The target was an endonuclease from the archaeon Ignisphaera aggregans, or possibly one domain of that enzyme. The binding site combined a helical segment with adjacent strands, and its surface was rich in tyrosine and aliphatic side chains.

Target sequence: MLKTLSEASIVESLYKKLASVGFTVYKNYRVLEYEIDVLALENGGSRPIIHVFEVKTRVKPRLIKQLYRRIPFSDYIYVVIPYTLLAHVYRKIERMFGIVIYYNDDFYIVKQPEFLNNGKNVCKIAIKFSEPSSCSFM

Starting minibinder, 64 residues: MTKEQAKEKFKEVNGDGVEYDVESYIEDGSKIIEWKAKDSNKVVLYVDPVSESDEDAIIVVIEK

Predicted structure:
Amino acid sequence: MLKTLSEASIVESLYKKLASVGFTVYKNYRVLEYEIDVLALENGGSRPIIHVFEVKTRVKPRLIKQLYRRIPFSDYIYVVIPYTLLAHVYRKIERMFGIVIYYNDDFYIVKQPEFLNNGKNVCKIAIKFSEPSSCSFM
Amino acid sequence: MTKEQAKEKFKEVNGDGVEYDVESYIEDGSKIIEWKAKDSNKVVLYVDPVSESDEDAIIVVIEK
């Protein structure tokens, strides 16, 4: 029986990959009432650049709504999928969102996201949830 | 994008004289074709939805 990929296993692999290349990374990070699968902070000079990743192993109608919900606190938003789902996602994703595929135990950006310049808001939102550790990085 | 364009992309990235393997299979409702160079980490993926959409295979170049 072939091993089936789970969202949790992909989240763990993405977390490790991003950490290995120098990002400060959080798994299952809560912002407002939402849980972000992977949040990665890139050194941006005056503030960190906020990369938000939503991991899916099935394409469901509410995916687009979930991505829209991340806009207010993100600089870059990506959907992360097994490579076998790429063609099902590629035509459905707005230009502003990036696409990352999981292939052969590694990750590849196949569509670059647009820079939304909303990462400065993550500290304001995180403080409302009484967990300000990501906000003290500047 | 077509299978022929994917093969041409593989040649562009790896060169015409490179030995390679090709695999074709269906997974998660997509037809997958992989061109893997025997002596390099460069792979070209062709990913096409089986759903008979007018659109359209996606070609991805993978470099390790």

All structures and outcomes were computed rather than measured, so every statement about binding is a prediction.

The helical part of the target site ran from Tyr83 to Arg91, and the strands presented Ile101, Tyr103, Tyr108 and Val110. The binder covered both parts with a four-stranded sheet and its loops. Each variant carried one binder substitution and was compared with the parent sequence, the best design at that point.

The predicted outcome of Lys64 to His was no real change in binding. This C-terminal lysine had only grazed the target's Asn104 and Tyr108, whereas histidine packed against Tyr108. The closer contact brought no evident benefit, and lysine was retained.

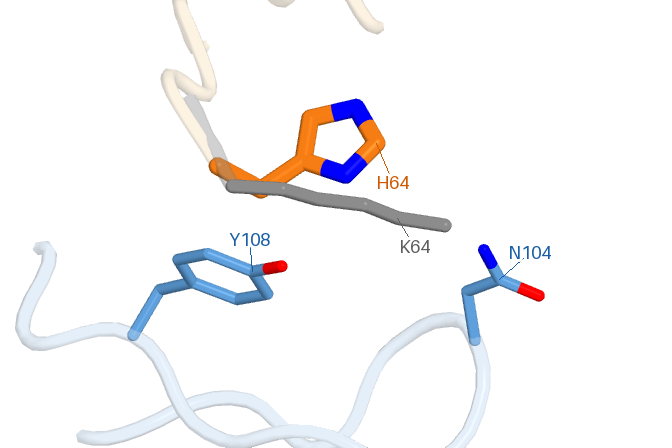
Lys64 to His near target Asn104 and Tyr108, with the old side chain in gray, the new one in orange and target residues in blue. Dashes in these pictures mark polar contacts in a single prediction; the description keeps to bonds found in a majority of the models.

Changing Val13 to Leu left an equally good predicted binder. Neither side chain, located in the binder's first helix, made a steady contact with the target. A backbone hydrogen bond from binder Glu55 to target Arg91 disappeared without apparent cost, and the parent sequence was kept.

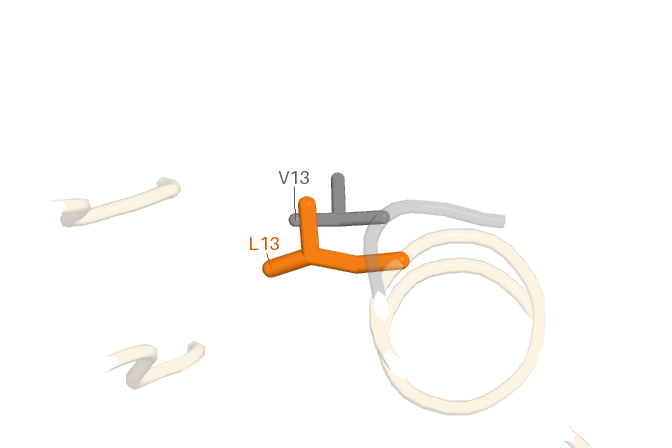
Val13 to Leu, with no target residue close enough to be drawn.

Of the parent sequence and the Val47 to Ile variant, the better predicted binder was the variant. Valine, in the third strand, had lain at the margin of target Tyr83, Thr84, Leu86 and Ala87. Isoleucine, larger by one carbon, packed against Leu86, which suggested a better fit to this hydrophobic patch.

Elsewhere, binder Glu52 gained a hydrogen bond to target His88 and a salt bridge with Lys92. Binder Leu45 stopped packing on Tyr83, and hydrogen bonds from binder Ser30 to the Thr84 backbone and from the Glu55 backbone to Arg91 were lost. Ile47 was carried forward.

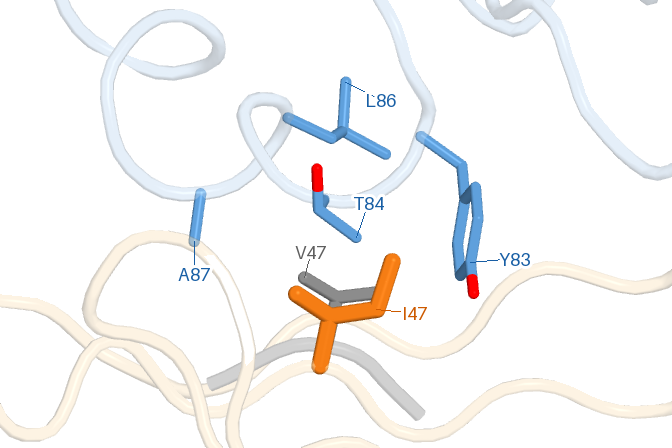
Val47 to Ile among target Tyr83, Thr84, Leu86 and Ala87.

The Glu27 to Arg variant engaged the target about as strongly as the parent sequence in the model. Both residues packed on target Thr84 from the first strand, and arginine added a hydrogen bond to Tyr83. Binder Ser30 and Glu34 regained hydrogen bonds, while Asp28 and Glu52 lost contacts. The position thus appeared to tolerate either charge, and glutamate stayed.

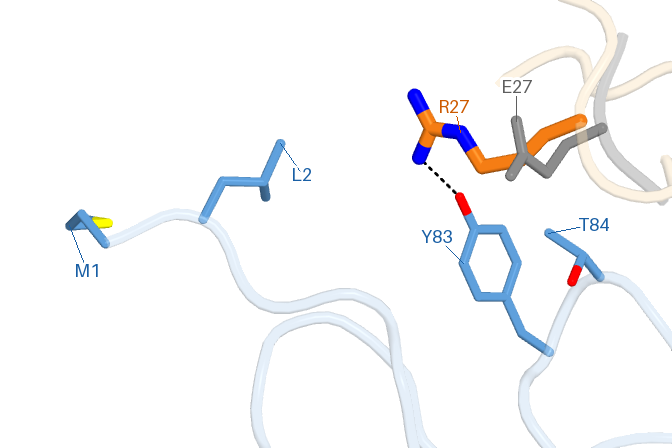
Glu27 to Arg with target Met1, Leu2, Tyr83 and Thr84.

The model indicated that Ile62 to Trp weakened the interface. Isoleucine, in the fourth strand, had packed against target Tyr103 and Tyr108. Tryptophan kept both contacts and reached Ile101. Binder Ser30 recovered its bond to the Thr84 backbone, but Glu52 lost its links to target His88 and Lys92. The bulky ring may have fitted the tyrosines less well, and it was not adopted.

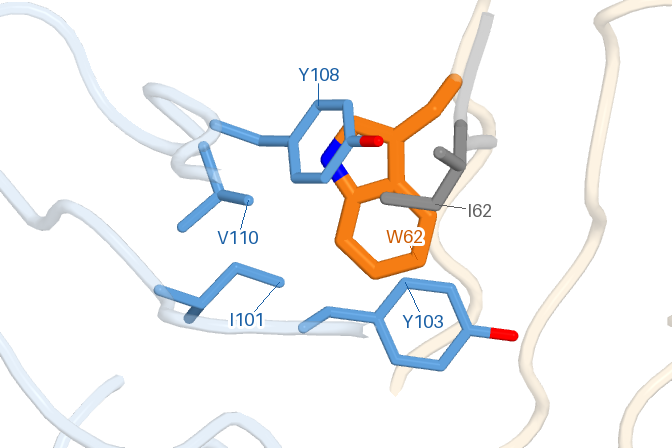
Ile62 to Trp beside target Ile101, Tyr103, Tyr108 and Val110.

With Asp48 to Gly, the binder was predicted to grip the target better. The third-strand aspartate had made no steady target contact, and glycine only brushed target Ala87. However, neighbouring Ile47 now packed on target Tyr83, and binder Ser30 and Glu34 formed hydrogen bonds to the Thr84 backbone and Tyr103, respectively. Binder Glu52 lost its contacts with His88 and Lys92, and Ile58 left Ala87.

The effect was probably indirect, with the absence of a side chain allowing the sheet to settle differently. This variant became the parent sequence, containing Ile47 and Gly48.

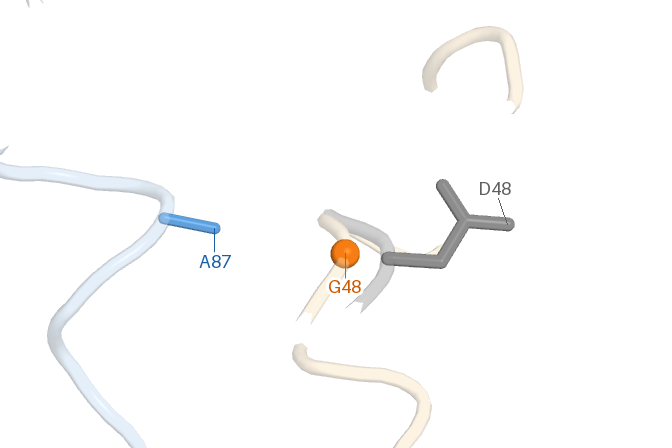
Asp48 to Gly near target Ala87.

For Lys64 to Arg, the computed outcome was essentially unchanged binding. Arginine preserved the positive charge and, like lysine, made only marginal contact with target Asn104 and Tyr108. Binder Glu27 gained packing on target Leu2. As with histidine, the terminus accepted the change without benefit, so Lys64 remained.

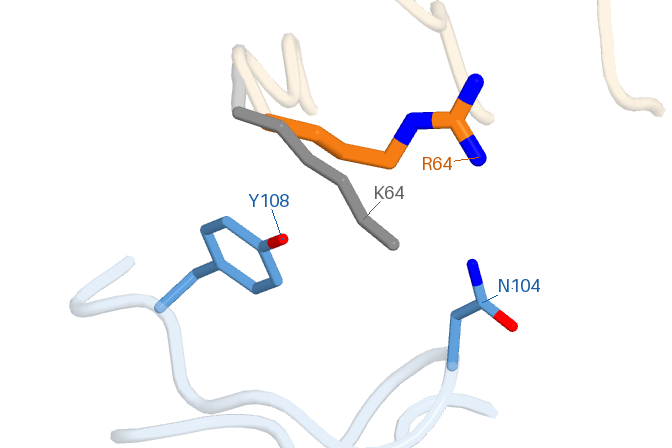
Lys64 to Arg near target Asn104 and Tyr108.

Substituting Gly48 to Ile produced a much weaker predicted binder. Isoleucine approached target Ala87 as loosely as glycine had, while binder Pro49 gained packing on target His88 and Ile58 on Ala87. These added contacts did not account for the loss. A branched side chain may have restricted an adjustment of the strand that glycine allowed, and Gly48 was kept.

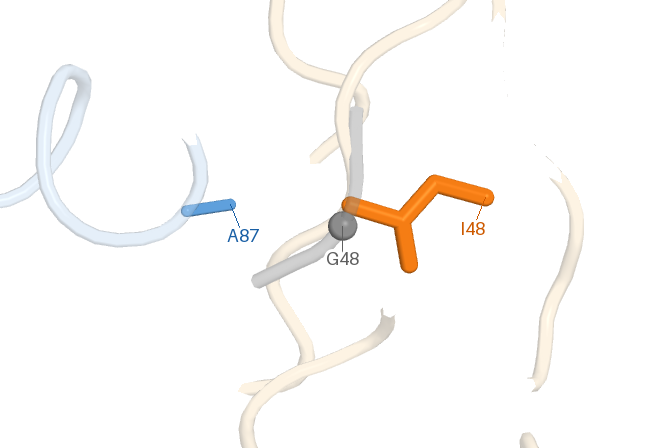
Gly48 to Ile near target Ala87.

Between the parent sequence and the Lys36 to Met variant, the prediction favored the parent by a wide margin. Lysine, in the second strand, had made slight contact with target Tyr103, and methionine made no steady target contact. So small a difference did not explain the result. The positive charge may have mattered, perhaps by supporting nearby binder Glu34, and lysine was retained.

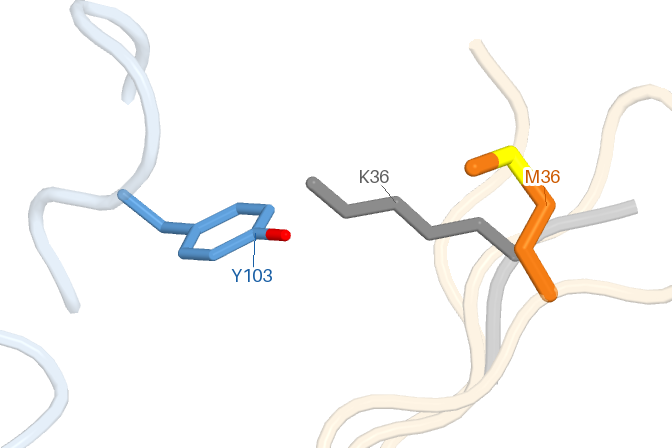
Lys36 to Met near target Tyr103.

The Pro49 to Val variant was predicted to engage the target as strongly as the parent sequence did. Proline, in the third strand, had lightly touched target Ala87 and His88, whereas valine packed against both. The backbone of binder Asp56 also formed a hydrogen bond to target Arg91. These additions gave no net advantage, and the parent sequence stood.

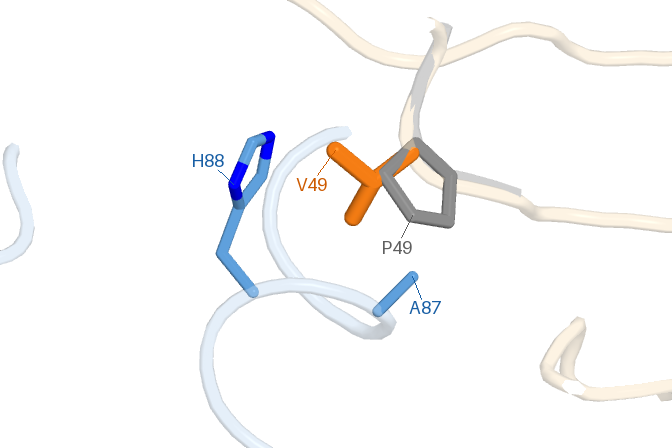
Pro49 to Val beside target Ala87 and His88.

According to the model, Asp28 to Asn left the interface intact. In this binder loop, both residues hydrogen-bonded to target Thr84, packed on Thr84 and Leu85, and made a backbone hydrogen bond to His88. The bond from binder Asp56 to target Arg91 appeared again. Shape and hydrogen bonding seemed more important here than negative charge, and aspartate remained in place.

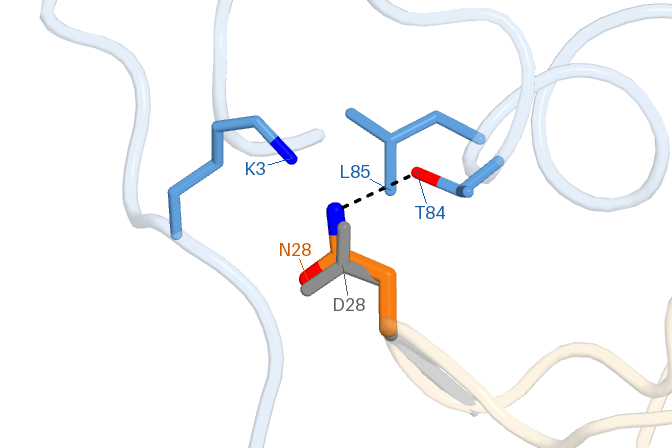
Asp28 to Asn with target Lys3, Thr84 and Leu85.

With Gly48 to Val, the binder's modelled grip on the target was worse. Valine only skimmed target Ala87 and reproduced the extra packing seen with isoleucine, from binder Pro49 to His88 and Ile58 to Ala87. The loss was smaller than with isoleucine, consistent with a penalty that grew with the size of the branched side chain. Glycine, now ahead of aspartate, isoleucine and valine, was kept.

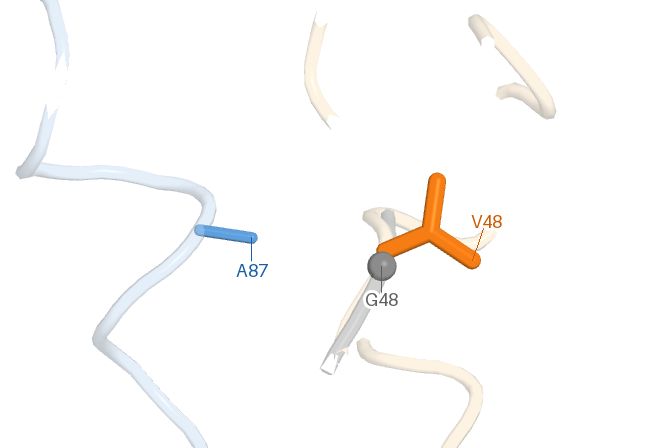
Gly48 to Val near target Ala87.

The predicted outcome of Leu45 to His was a large loss of binding. Leucine had packed against target Tyr103 from the third strand. With histidine, the model could not place the binder reliably, so no new contacts could be assigned. A polar ring was probably a poor replacement for aliphatic packing against the tyrosine, and the substitution was discarded.

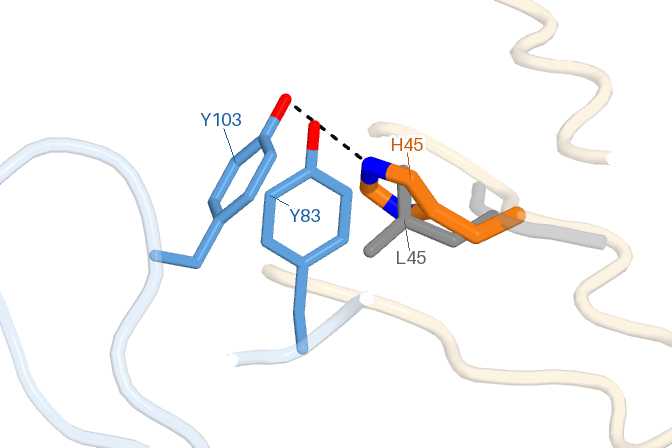
Leu45 to His near target Tyr83 and Tyr103.

Introducing Ile62 to Gln left the binder far weaker in the prediction. Glutamine still packed on target Tyr103 and Tyr108, added packing on Asn104, and hydrogen-bonded to Asn104 and Tyr108. Contacts shifted elsewhere: binder Ser30 exchanged its bond to target His88 for one to the Ala87 backbone, Ile32 left Thr84, and Ile58 replaced Val60 against target Val110.

Together with the tryptophan result, this suggested that the tyrosines suited a compact hydrophobic partner better than a bulky or polar one. Ile62 was retained.

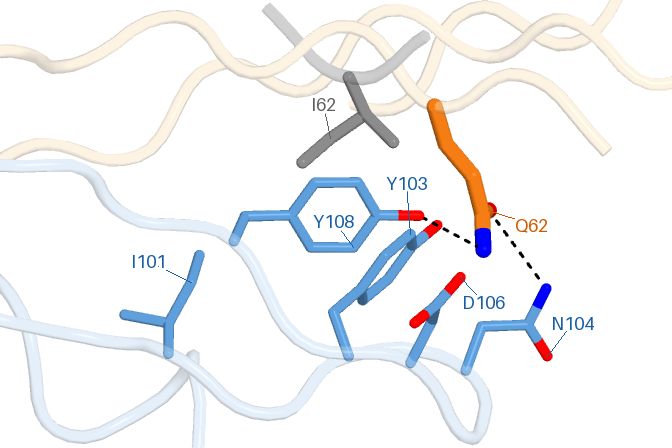
Ile62 to Gln among target Ile101, Tyr103, Asn104, Asp106 and Tyr108.

Of the parent sequence and the Leu45 to Gly variant, the parent was by far the better predicted binder. Glycine removed the side chain that had packed on target Tyr103, and the binder's placement again became uncertain. Both results at this position pointed to a need for a substantial nonpolar side chain, whether for target contact or for the stability of the sheet. Leu45 stayed.

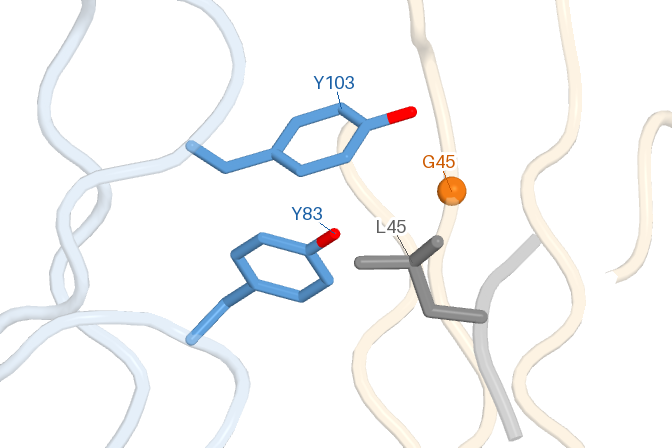
Leu45 to Gly, laid onto the parent sequence's pose, near target Tyr83 and Tyr103.

The Pro49 to Ala variant engaged the target more strongly than the parent sequence in the model. Alanine, like proline, only grazed target Ala87 and His88. Binder Ile32 lost its packing on Thr84, and the Asp56 backbone bonded to target Arg91. That bond had also appeared in the neutral Val49 and Asn28 variants, so it could not explain the gain alone. A small residue without proline's ring or valine's branching may have let the strand sit more comfortably. Ala49 was carried forward.

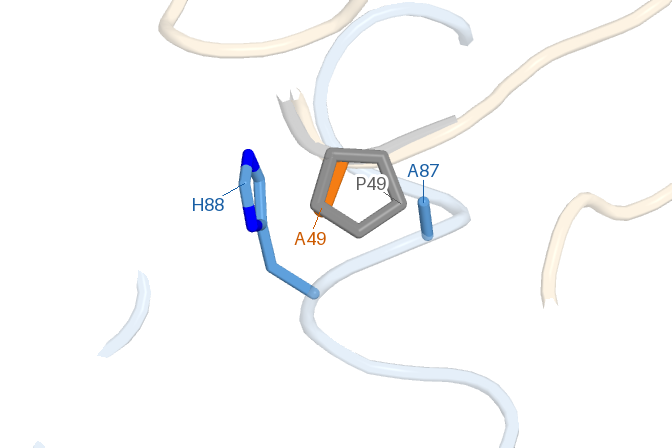
Pro49 to Ala near target Ala87 and His88.

The best design overall combined Val47 to Ile, Asp48 to Gly and Pro49 to Ala, at consecutive positions in the third strand. It was predicted to bind far better than the starting design, and its interface was modelled with confidence.

Final sequence: MTKEQAKEKFKEVNGDGVEYDVESYIEDGSKIIEWKAKDSNKVVLYIGAVSESDEDAIIVVIEK

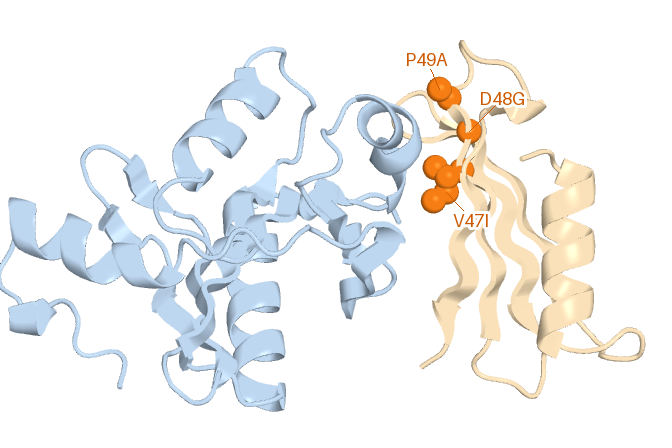
The final complex, with the target in pale blue, the binder in pale orange and the side chains that differ from the start as orange spheres.

Overall, the predictions favored medium-sized aliphatic side chains against the target's tyrosines and hydrophobic residues. Binder Leu45 packed on target Tyr103, Ile62 on Tyr103 and Tyr108, and Ile47 on Tyr83 and Leu86. Binder Ile32, Ile58 and Val60, which were not varied, extended this surface over target Tyr83, Leu86, Tyr90 and Val110.

Polar contacts surrounded this core. Binder Tyr25 hydrogen-bonded to target Tyr83, Asp28 and Ser30 to Thr84 and His88, Glu34 to Tyr103, and the Asp56 backbone to Arg91. Binder Lys64 formed a salt bridge with target Asp106 in the final model, although binder positions 27, 28 and 64 had all tolerated other polar residues.

Near target Ala87 and His88, the predictions favored very small residues, with glycine at binder position 48 and alanine at 49. They disfavored branched side chains at 48, histidine or glycine at 45, tryptophan or glutamine at 62, and methionine in place of Lys36. Additional contacts alone were not a reliable sign of stronger predicted binding.